Biochemist: Our target is a bacterial protein annotated as Pathogenicity locus, and the binder is an antibody Fv.

Target sequence: MKSDLLSIPGIGRTFVKDFARIGIHSISDLVGQDPSALYQSLCEVNAAEAHATSKNYLYVFRMAVYYANGGRDSTKLKWHVWKD

Starting Fv: VH: EVQLLESGGGLVQPGGSLRLSCAASGFTLSSSYPSWVRQAPGKGLEWVSSIFLDDGGTYYADSVKGRFTISRDNSKNTLYLQMNSLRAEDTAVYYCARLIGDDYGPIWVIRVWGQGTTVTVSS VL: QAVLTQPASLSASPGASASLTCTLRSGIRRRVLSVYWYQQKPGSPPQYLLRYYSPSVKQQGSGVPSRFSGSKDASANAGILLISGLQSEDEADYYCMILHSSAWVFGGGTKLTVL

Predicted structure:
Amino acid sequence: MKSDLLSIPGIGRTFVKDFARIGIHSISDLVGQDPSALYQSLCEVNAAEAHATSKNYLYVFRMAVYYANGGRDSTKLKWHVWKD
Amino acid sequence: EVQLLESGGGLVQPGGSLRLSCAASGFTLSSSYPSWVRQAPGKGLEWVSSIFLDDGGTYYADSVKGRFTISRDNSKNTLYLQMNSLRAEDTAVYYCARLIGDDYGPIWVIRVWGQGTTVTVSS
Amino acid sequence: QAVLTQPASLSASPGASASLTCTLRSGIRRRVLSVYWYQQKPGSPPQYLLRYYSPSVKQQGSGVPSRFSGSKDASANAGILLISGLQSEDEADYYCMILHSSAWVFGGGTKLTVL
Repeated sequence: MKSDLLSIPGIGRTFVKDFARIGIHSISDLVGQDPSALYQSLCEVNAAEAHATSKNYLYVFRMAVYYANGGRDSTKLKWHVWKD
Repeated sequence: EVQLLESGGGLVQPGGSLRLSCAASGFTLSSSYPSWVRQAPGKGLEWVSSIFLDDGGTYYADSVKGRFTISRDNSKNTLYLQMNSLRAEDTAVYYCARLIGDDYGPIWVIRVWGQGTTVTVSS
Repeated sequence: QAVLTQPASLSASPGASASLTCTLRSGIRRRVLSVYWYQQKPGSPPQYLLRYYSPSVKQQGSGVPSRFSGSKDASANAGILLISGLQSEDEADYYCMILHSSAWVFGGGTKLTVL
């Protein structure tokens, strides 16, 4: 079964698996979500497995939530433009 | 100065219709997530509806789905709420509100509220 | 069964602390939810106070005094608004809010009285 999360530009199967680990299974689950809270939740899951979490995940979450909220500006659908 | 000014409230019979307006100044509605929140007399706050970004669509509380329609006119910088099939429980002060994300995504805070417009549904 | 439950009222003395609870219905995962807090004084629209997800993921509203702070109580499945050094101007209604199932949900509100 293919996830609609794959429809988000730049989101591949690895990110879909990470979304599932924090309870995000669809684009509708991302609507209105707080990207910093999503990032912290992934950090907690990864830390429980003794893994660090790249800050790039925060930038991807910012982009993904923008898309879920209806954002379609192609210049904003690149994760690296969401860096601090 | 950022301002929201609601209008269009009034007295209406059950089953009737009413259209609320919210004029925005000092910011552009299309760059935010404009919303309606209501408060029945002596009661708490209830979110009613929001417009998200261009392709994000519109969202409604279960209590108003199918009866209320949120829209905006960007050329007039104005938010609307069309209310049909009104019921006594829709009696409330209706606030126009601005949900604002930060520069890096949505942090869903309501930072600007209008003064409200009163809707009374009574027979 | 309400999604968020707040006590209807709470009283506290000037200079003391008040701890306002916002209890999530069982089955709602608090760990993925930010809890938002609002203050409303009579005759006025609500004002945003703060949001809290974790000690490292939180935000204070602009102009909101530092004596207002947020936390969570895992054992009670609750968000908490702490107001320290209570002043008479803190007498107000306080609402919590979360995003649940693509809907913004407010608690019923707590009336804080400063005696």

Where do they meet?

Structural biologist: On a surface of helices and loops. Every structure and outcome here is computed, and none is measured. Numbering runs sequentially along each chain, with H: and L: marking the antibody's heavy and light chains and target residues left unprefixed. The starting site includes V31 to Q40, R62 to R72, and W82 to D84.

Biochemist: What does H:D55->Q/L:S34->R do?

Structural biologist: This mutant is predicted to bind worse than the start. Originally, H:D55 in CDR-H2 forms a salt bridge with R72, and L:S34 in CDR-L1 hydrogen-bonds to D34. The mutant cannot be placed reliably, so its contacts are unknown.

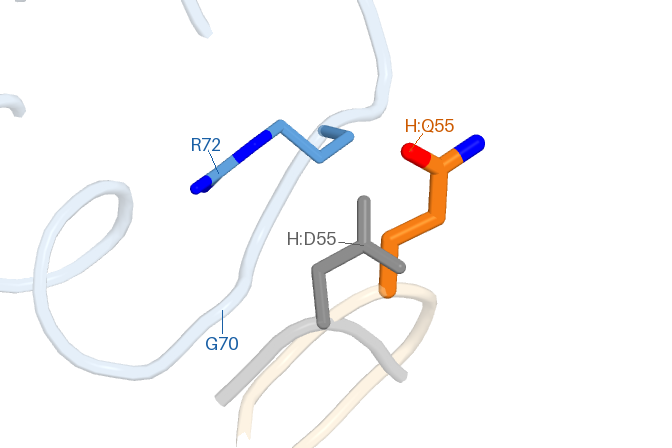
H:D55->Q is shown with the old side chain gray, the new one orange, and target residues G70 and R72 blue. Here and below, any dashes link polar atoms that lie close in one sampled model; the text goes by what most predictions agree on, which may be fewer bonds.

Biochemist: And H:L53->P, in CDR-H2?

Structural biologist: It is predicted to impair binding. The leucine rests against Y66 and N69 to G71, with a backbone hydrogen bond to N69. The new arrangement is uncertain, but proline's rigid ring and missing amide hydrogen may disturb that pairing.

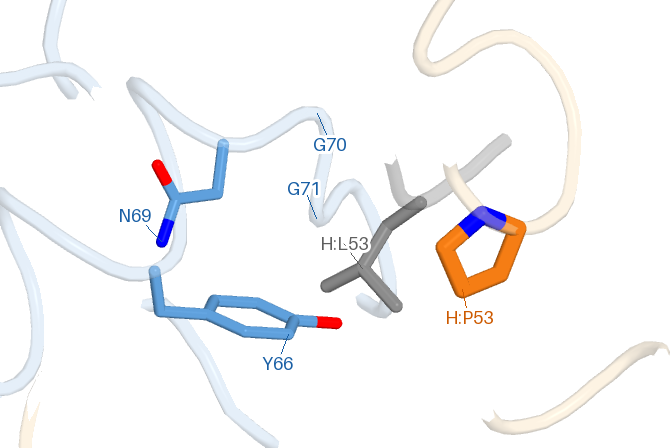
H:L53->P is overlaid on the earlier pose beside Y66, N69, G70 and G71.

Biochemist: How about H:F52->Y/L:L99->W?

Structural biologist: That pair is predicted to bind far worse. H:F52 lies against V31 and N69, and L:L99 in CDR-L3 against G32. Both replacements are larger, so crowding is plausible, though no dependable structure shows it.

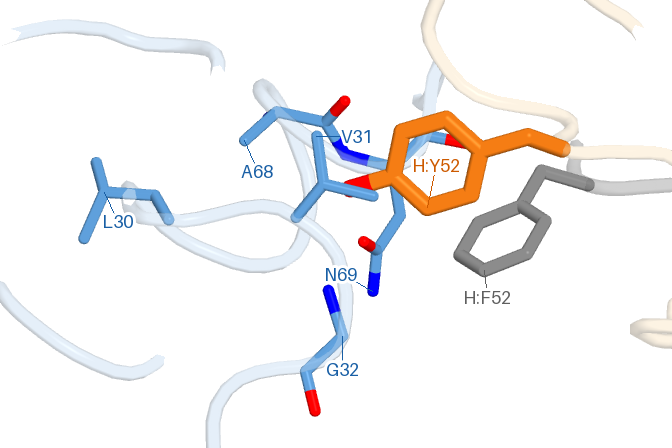
H:F52->Y is overlaid on the earlier pose near V31, G32 and N69.

Biochemist: What happens with H:Y104->N, in CDR-H3?

Structural biologist: The mutation is predicted to impair binding. The tyrosine spreads across R62, W82, K83 and D84. Asparagine's position is unresolved, but it is probably too small to cover that patch.

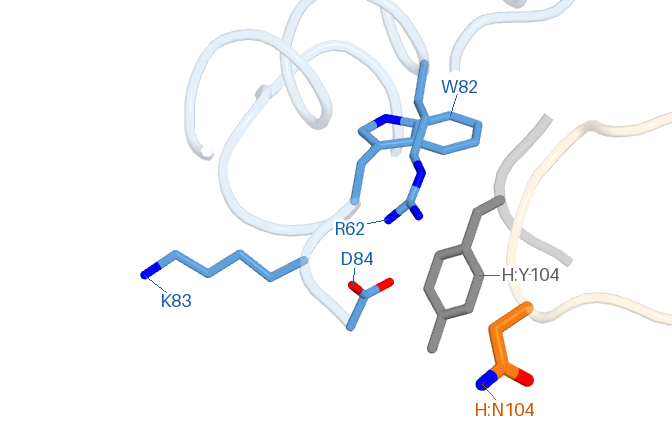
H:Y104->N is overlaid on the earlier pose with R62, W82, K83 and D84.

Biochemist: And H:D55->F/L:R51->D?

Structural biologist: Together they are predicted to impair binding severely. H:D55 pairs with R72, and the framework residue L:R51 with D34. No trustworthy complex emerges, but losing these salt bridges and putting an acid near D34 could explain the drop.

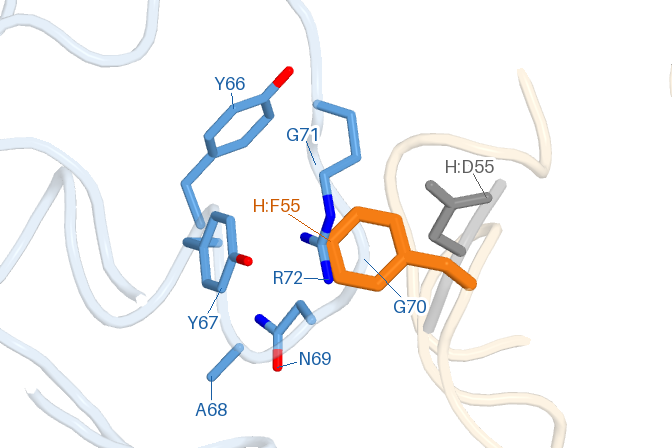
H:D55->F is overlaid on the earlier pose along Y66 to R72.

Biochemist: What about H:D55->Q/H:G105->Y?

Structural biologist: It is predicted to bind worse, so the start remains the current lead. H:G105 only grazes W82. Tyrosine may strain CDR-H3 while glutamine removes the charge facing R72, but the mutant's geometry is too uncertain to tell.

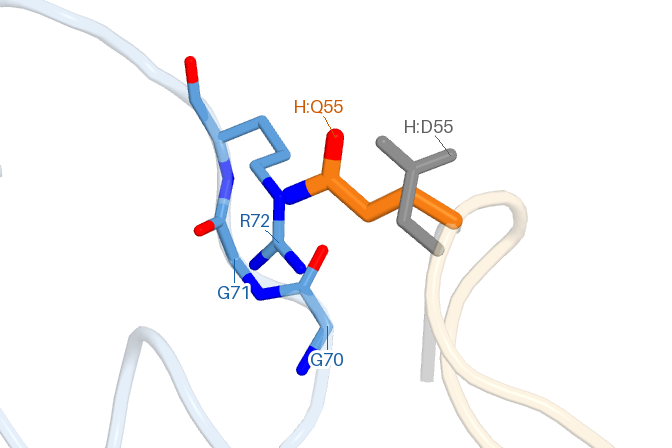
H:D55->Q is overlaid on the earlier pose next to G70, G71 and R72.

Biochemist: And H:F52->W alone?

Structural biologist: This too is predicted to bind worse. Phenylalanine fits against V31 and N69, where there may be little room for a larger ring. That is an inference, since the mutant has no settled placement.

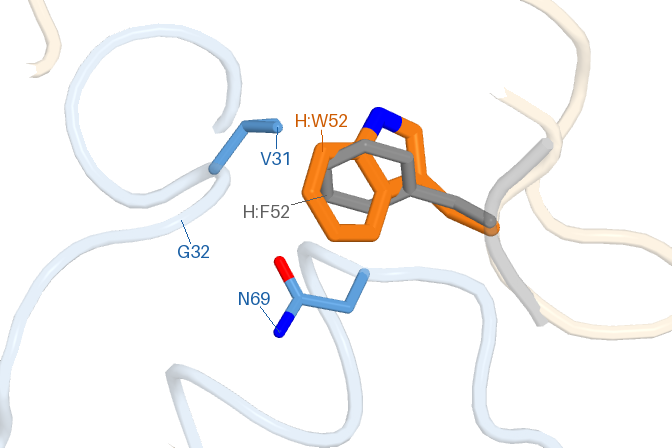
H:F52->W appears with V31, G32 and N69.

Biochemist: How does H:P106->L/L:V32->G fare?

Structural biologist: It is predicted to bind far better and becomes the current lead. Proline touches P35 and V65, whereas leucine reaches P35, R62, Y66 and W82, and its backbone hydrogen-bonds to N69. Leucine plausibly fills this largely nonpolar patch better. L:V32 and its glycine replacement only brush the target, but the mutations' shares cannot be separated.

Elsewhere, H:Y104 gains a hydrogen bond to D84, and H:D103 and H:I107 approach D34. H:L53 loses Y66, and H:D55 loses its salt bridge to R72.

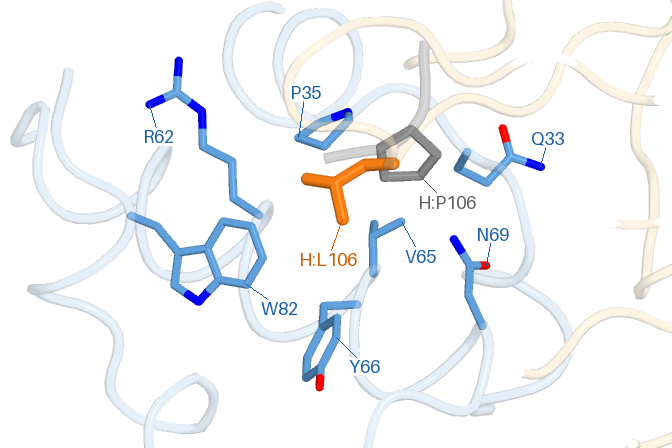
H:P106->L is shown among P35, R62, V65, Y66, N69 and W82.

Biochemist: On that background, what does L:Y53->F/L:L99->Y do?

Structural biologist: It is predicted to impair binding greatly. In the current lead, L:Y53 in CDR-L2 lies on A37 and Q40 and hydrogen-bonds to E44, while L:L99 contacts G32 and Q33. Phenylalanine lacks the hydroxyl, and tyrosine may crowd G32, though the new contacts cannot be established.

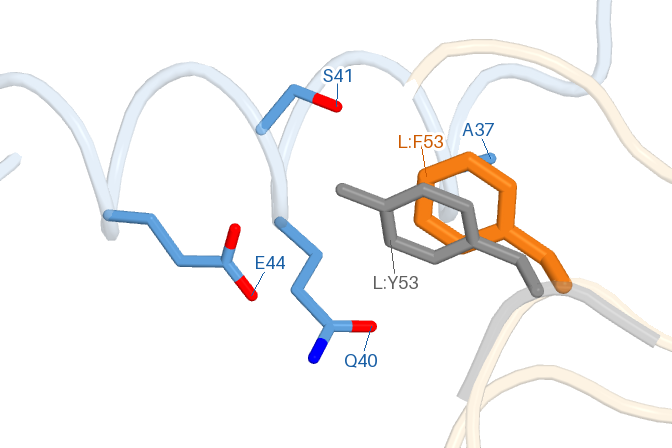
L:Y53->F appears beside A37, Q40, S41 and E44.

Biochemist: And H:G101->T/L:Y53->F?

Structural biologist: Again the mutant is predicted to bind far worse, with no reliable placement. H:G101 makes no lasting target contact, although threonine could reshape CDR-H3. The repeated loss of the hydroxyl facing E44 is suggestive, but neither mutant isolates it.

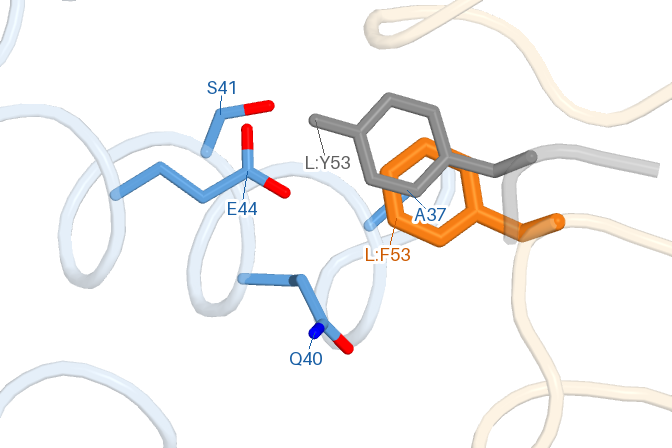
L:Y53->F is drawn with target residues A37, Q40, S41 and E44.

Biochemist: What of H:D103->H/L:S34->Y?

Structural biologist: The combination is predicted to impair binding sharply. H:D103 sits near the like-charged D34, and L:S34 skims D34 and A37. Removing that repulsion might seem helpful, so perhaps the added bulk outweighs it. Without a credible mutant structure, the contacts do not settle this.

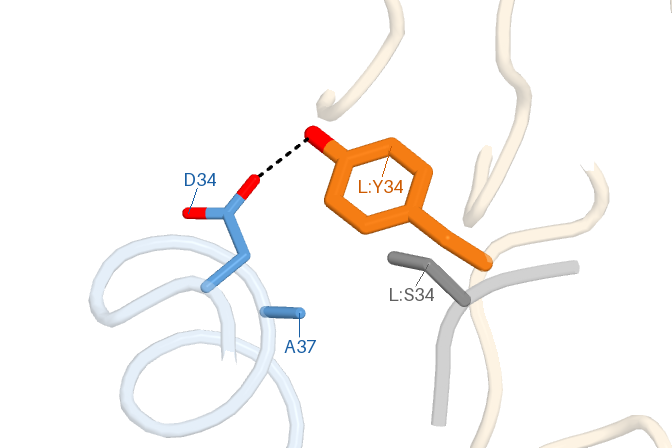
L:S34->Y is shown near D34 and A37.

Biochemist: How about H:W108->L, in CDR-H3?

Structural biologist: It is predicted to improve binding and joins the current lead. Just before this mutation, the tryptophan only glances off N69. Leucine nestles against G32 and N69 and makes a backbone hydrogen bond with G32, suggesting that a smaller side chain lets the loop sit closer. L:R30 also gains a hydrogen bond to the G23 backbone, and L:S101 to D29.

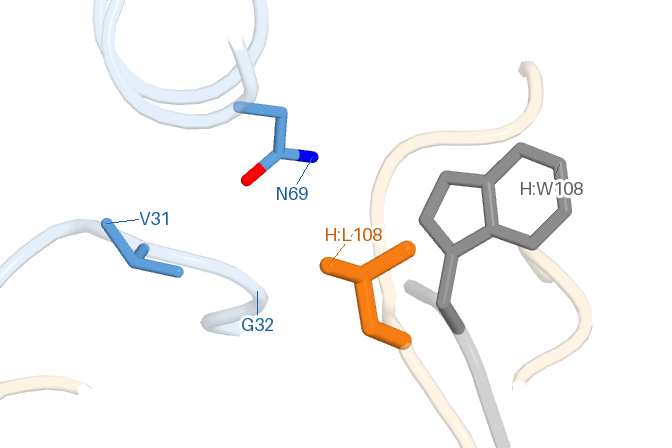
H:W108->L appears alongside V31, G32 and N69.

Biochemist: And H:L106->G/H:L108->W?

Structural biologist: This mutant is predicted to bind far worse. Glycine gives up leucine's packing against P35, R62, V65, Y66 and W82 for faint contacts with Q33, V65 and N69. The restored tryptophan touches G32 and N69 but lacks the backbone bond. Emptying the nonpolar patch probably adds to the cost of that reversal.

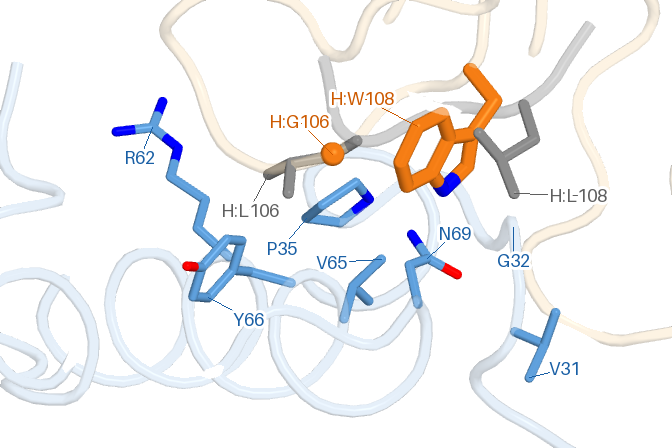
H:L106->G/H:L108->W is shown with G32, P35, R62, V65, Y66 and N69.

Biochemist: What does H:Y104->G/H:I107->L give?

Structural biologist: It is predicted to impair binding heavily. Glycine loses tyrosine's contacts with R62, W82 and D84, while leucine lies against D34 as isoleucine does. H:L108 also loses its bond to G32, although L:R51 regains its salt bridge with D34. The missing ring is the likelier cause, though unproven.

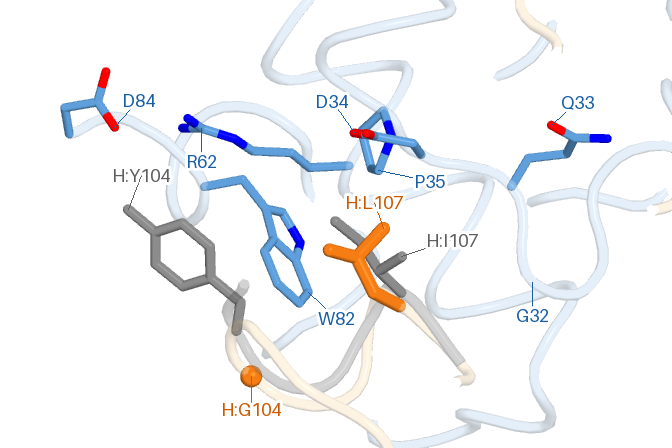
H:Y104->G/H:I107->L is drawn with D34, R62, W82 and D84.

Biochemist: And H:G105->S/H:I107->A?

Structural biologist: The pair is predicted to bind far worse. Serine trades glycine's light touch on N69 for similar ones on D34 and P35, and alanine still meets D34. However, neighbouring H:Y104 comes away from R62 and W82, so one or both original residues may help position that ring.

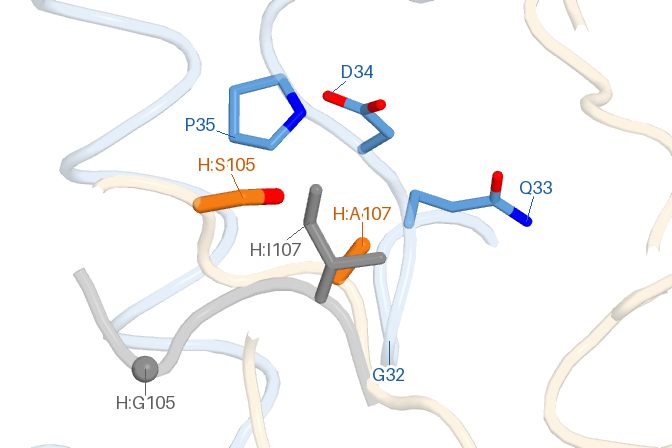
H:G105->S/H:I107->A appears beside G32, Q33, D34 and P35.

Biochemist: What about H:D55->Q by itself?

Structural biologist: It is predicted to bind about as well as the current lead and is not kept. The aspartate now hardly reaches G70 or R72. Glutamine leans on R72 and L:S102 gains V31, while L:R30 loses its hydrogen bond to G23 and salt bridge with D29. This tolerance may not extend to the start, where H:D55 still has its salt bridge.

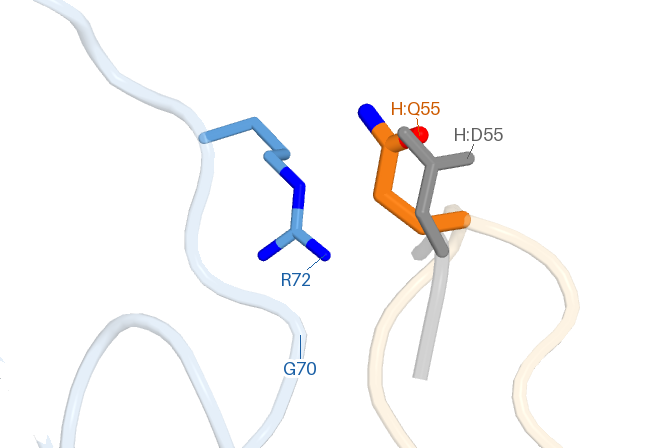
H:D55->Q is shown next to G70 and R72.

Biochemist: Which design comes out best overall?

Structural biologist: The one carrying H:P106->L/H:W108->L/L:V32->G, which is predicted to bind far better than the start and has a confidently modelled interface.

Final Fv: VH: EVQLLESGGGLVQPGGSLRLSCAASGFTLSSSYPSWVRQAPGKGLEWVSSIFLDDGGTYYADSVKGRFTISRDNSKNTLYLQMNSLRAEDTAVYYCARLIGDDYGLILVIRVWGQGTTVTVSS VL: QAVLTQPASLSASPGASASLTCTLRSGIRRRGLSVYWYQQKPGSPPQYLLRYYSPSVKQQGSGVPSRFSGSKDASANAGILLISGLQSEDEADYYCMILHSSAWVFGGGTKLTVL

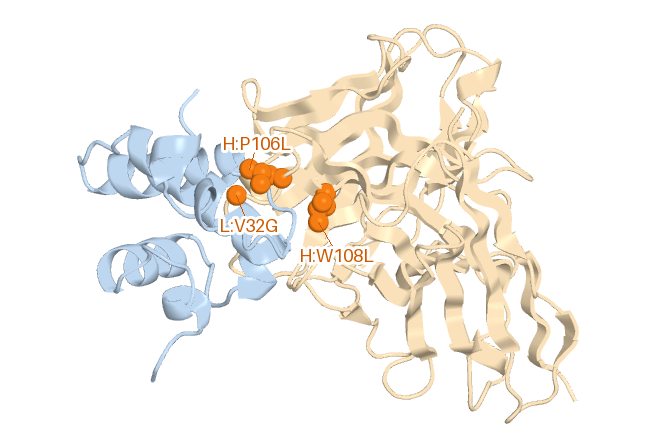
The whole final complex shows the target in pale blue and the binder in pale orange, with side chains that differ from the start as orange spheres.

Biochemist: So what does this target want from a binder?

Structural biologist: The predictions favor a CDR-H3 with an aromatic residue and well-fitted aliphatic ones. H:Y104 covers R62 and W82 and hydrogen-bonds to D84, H:L106 fills the patch around P35, V65 and Y66, and H:L108 sits against G32 and N69. H:Y33 and H:F52 add rings against N69 and V31, respectively.

The favored light chain supplies many polar partners: positive L:R30 for D29, L:Y53 for E44, and small serines L:S54 and L:S56 for Q40. Aliphatic L:L99 lies against G32.

The predictions argue against shrinking H:Y104, enlarging H:F52, replacing H:L53 with proline or restoring H:W108. With less certainty, because those mutations come in pairs, they also discourage shrinking H:L106, altering H:G105 and H:I107, removing the L:Y53 hydroxyl, reversing the charge of L:R51, and adding bulk at L:S34 or L:L99.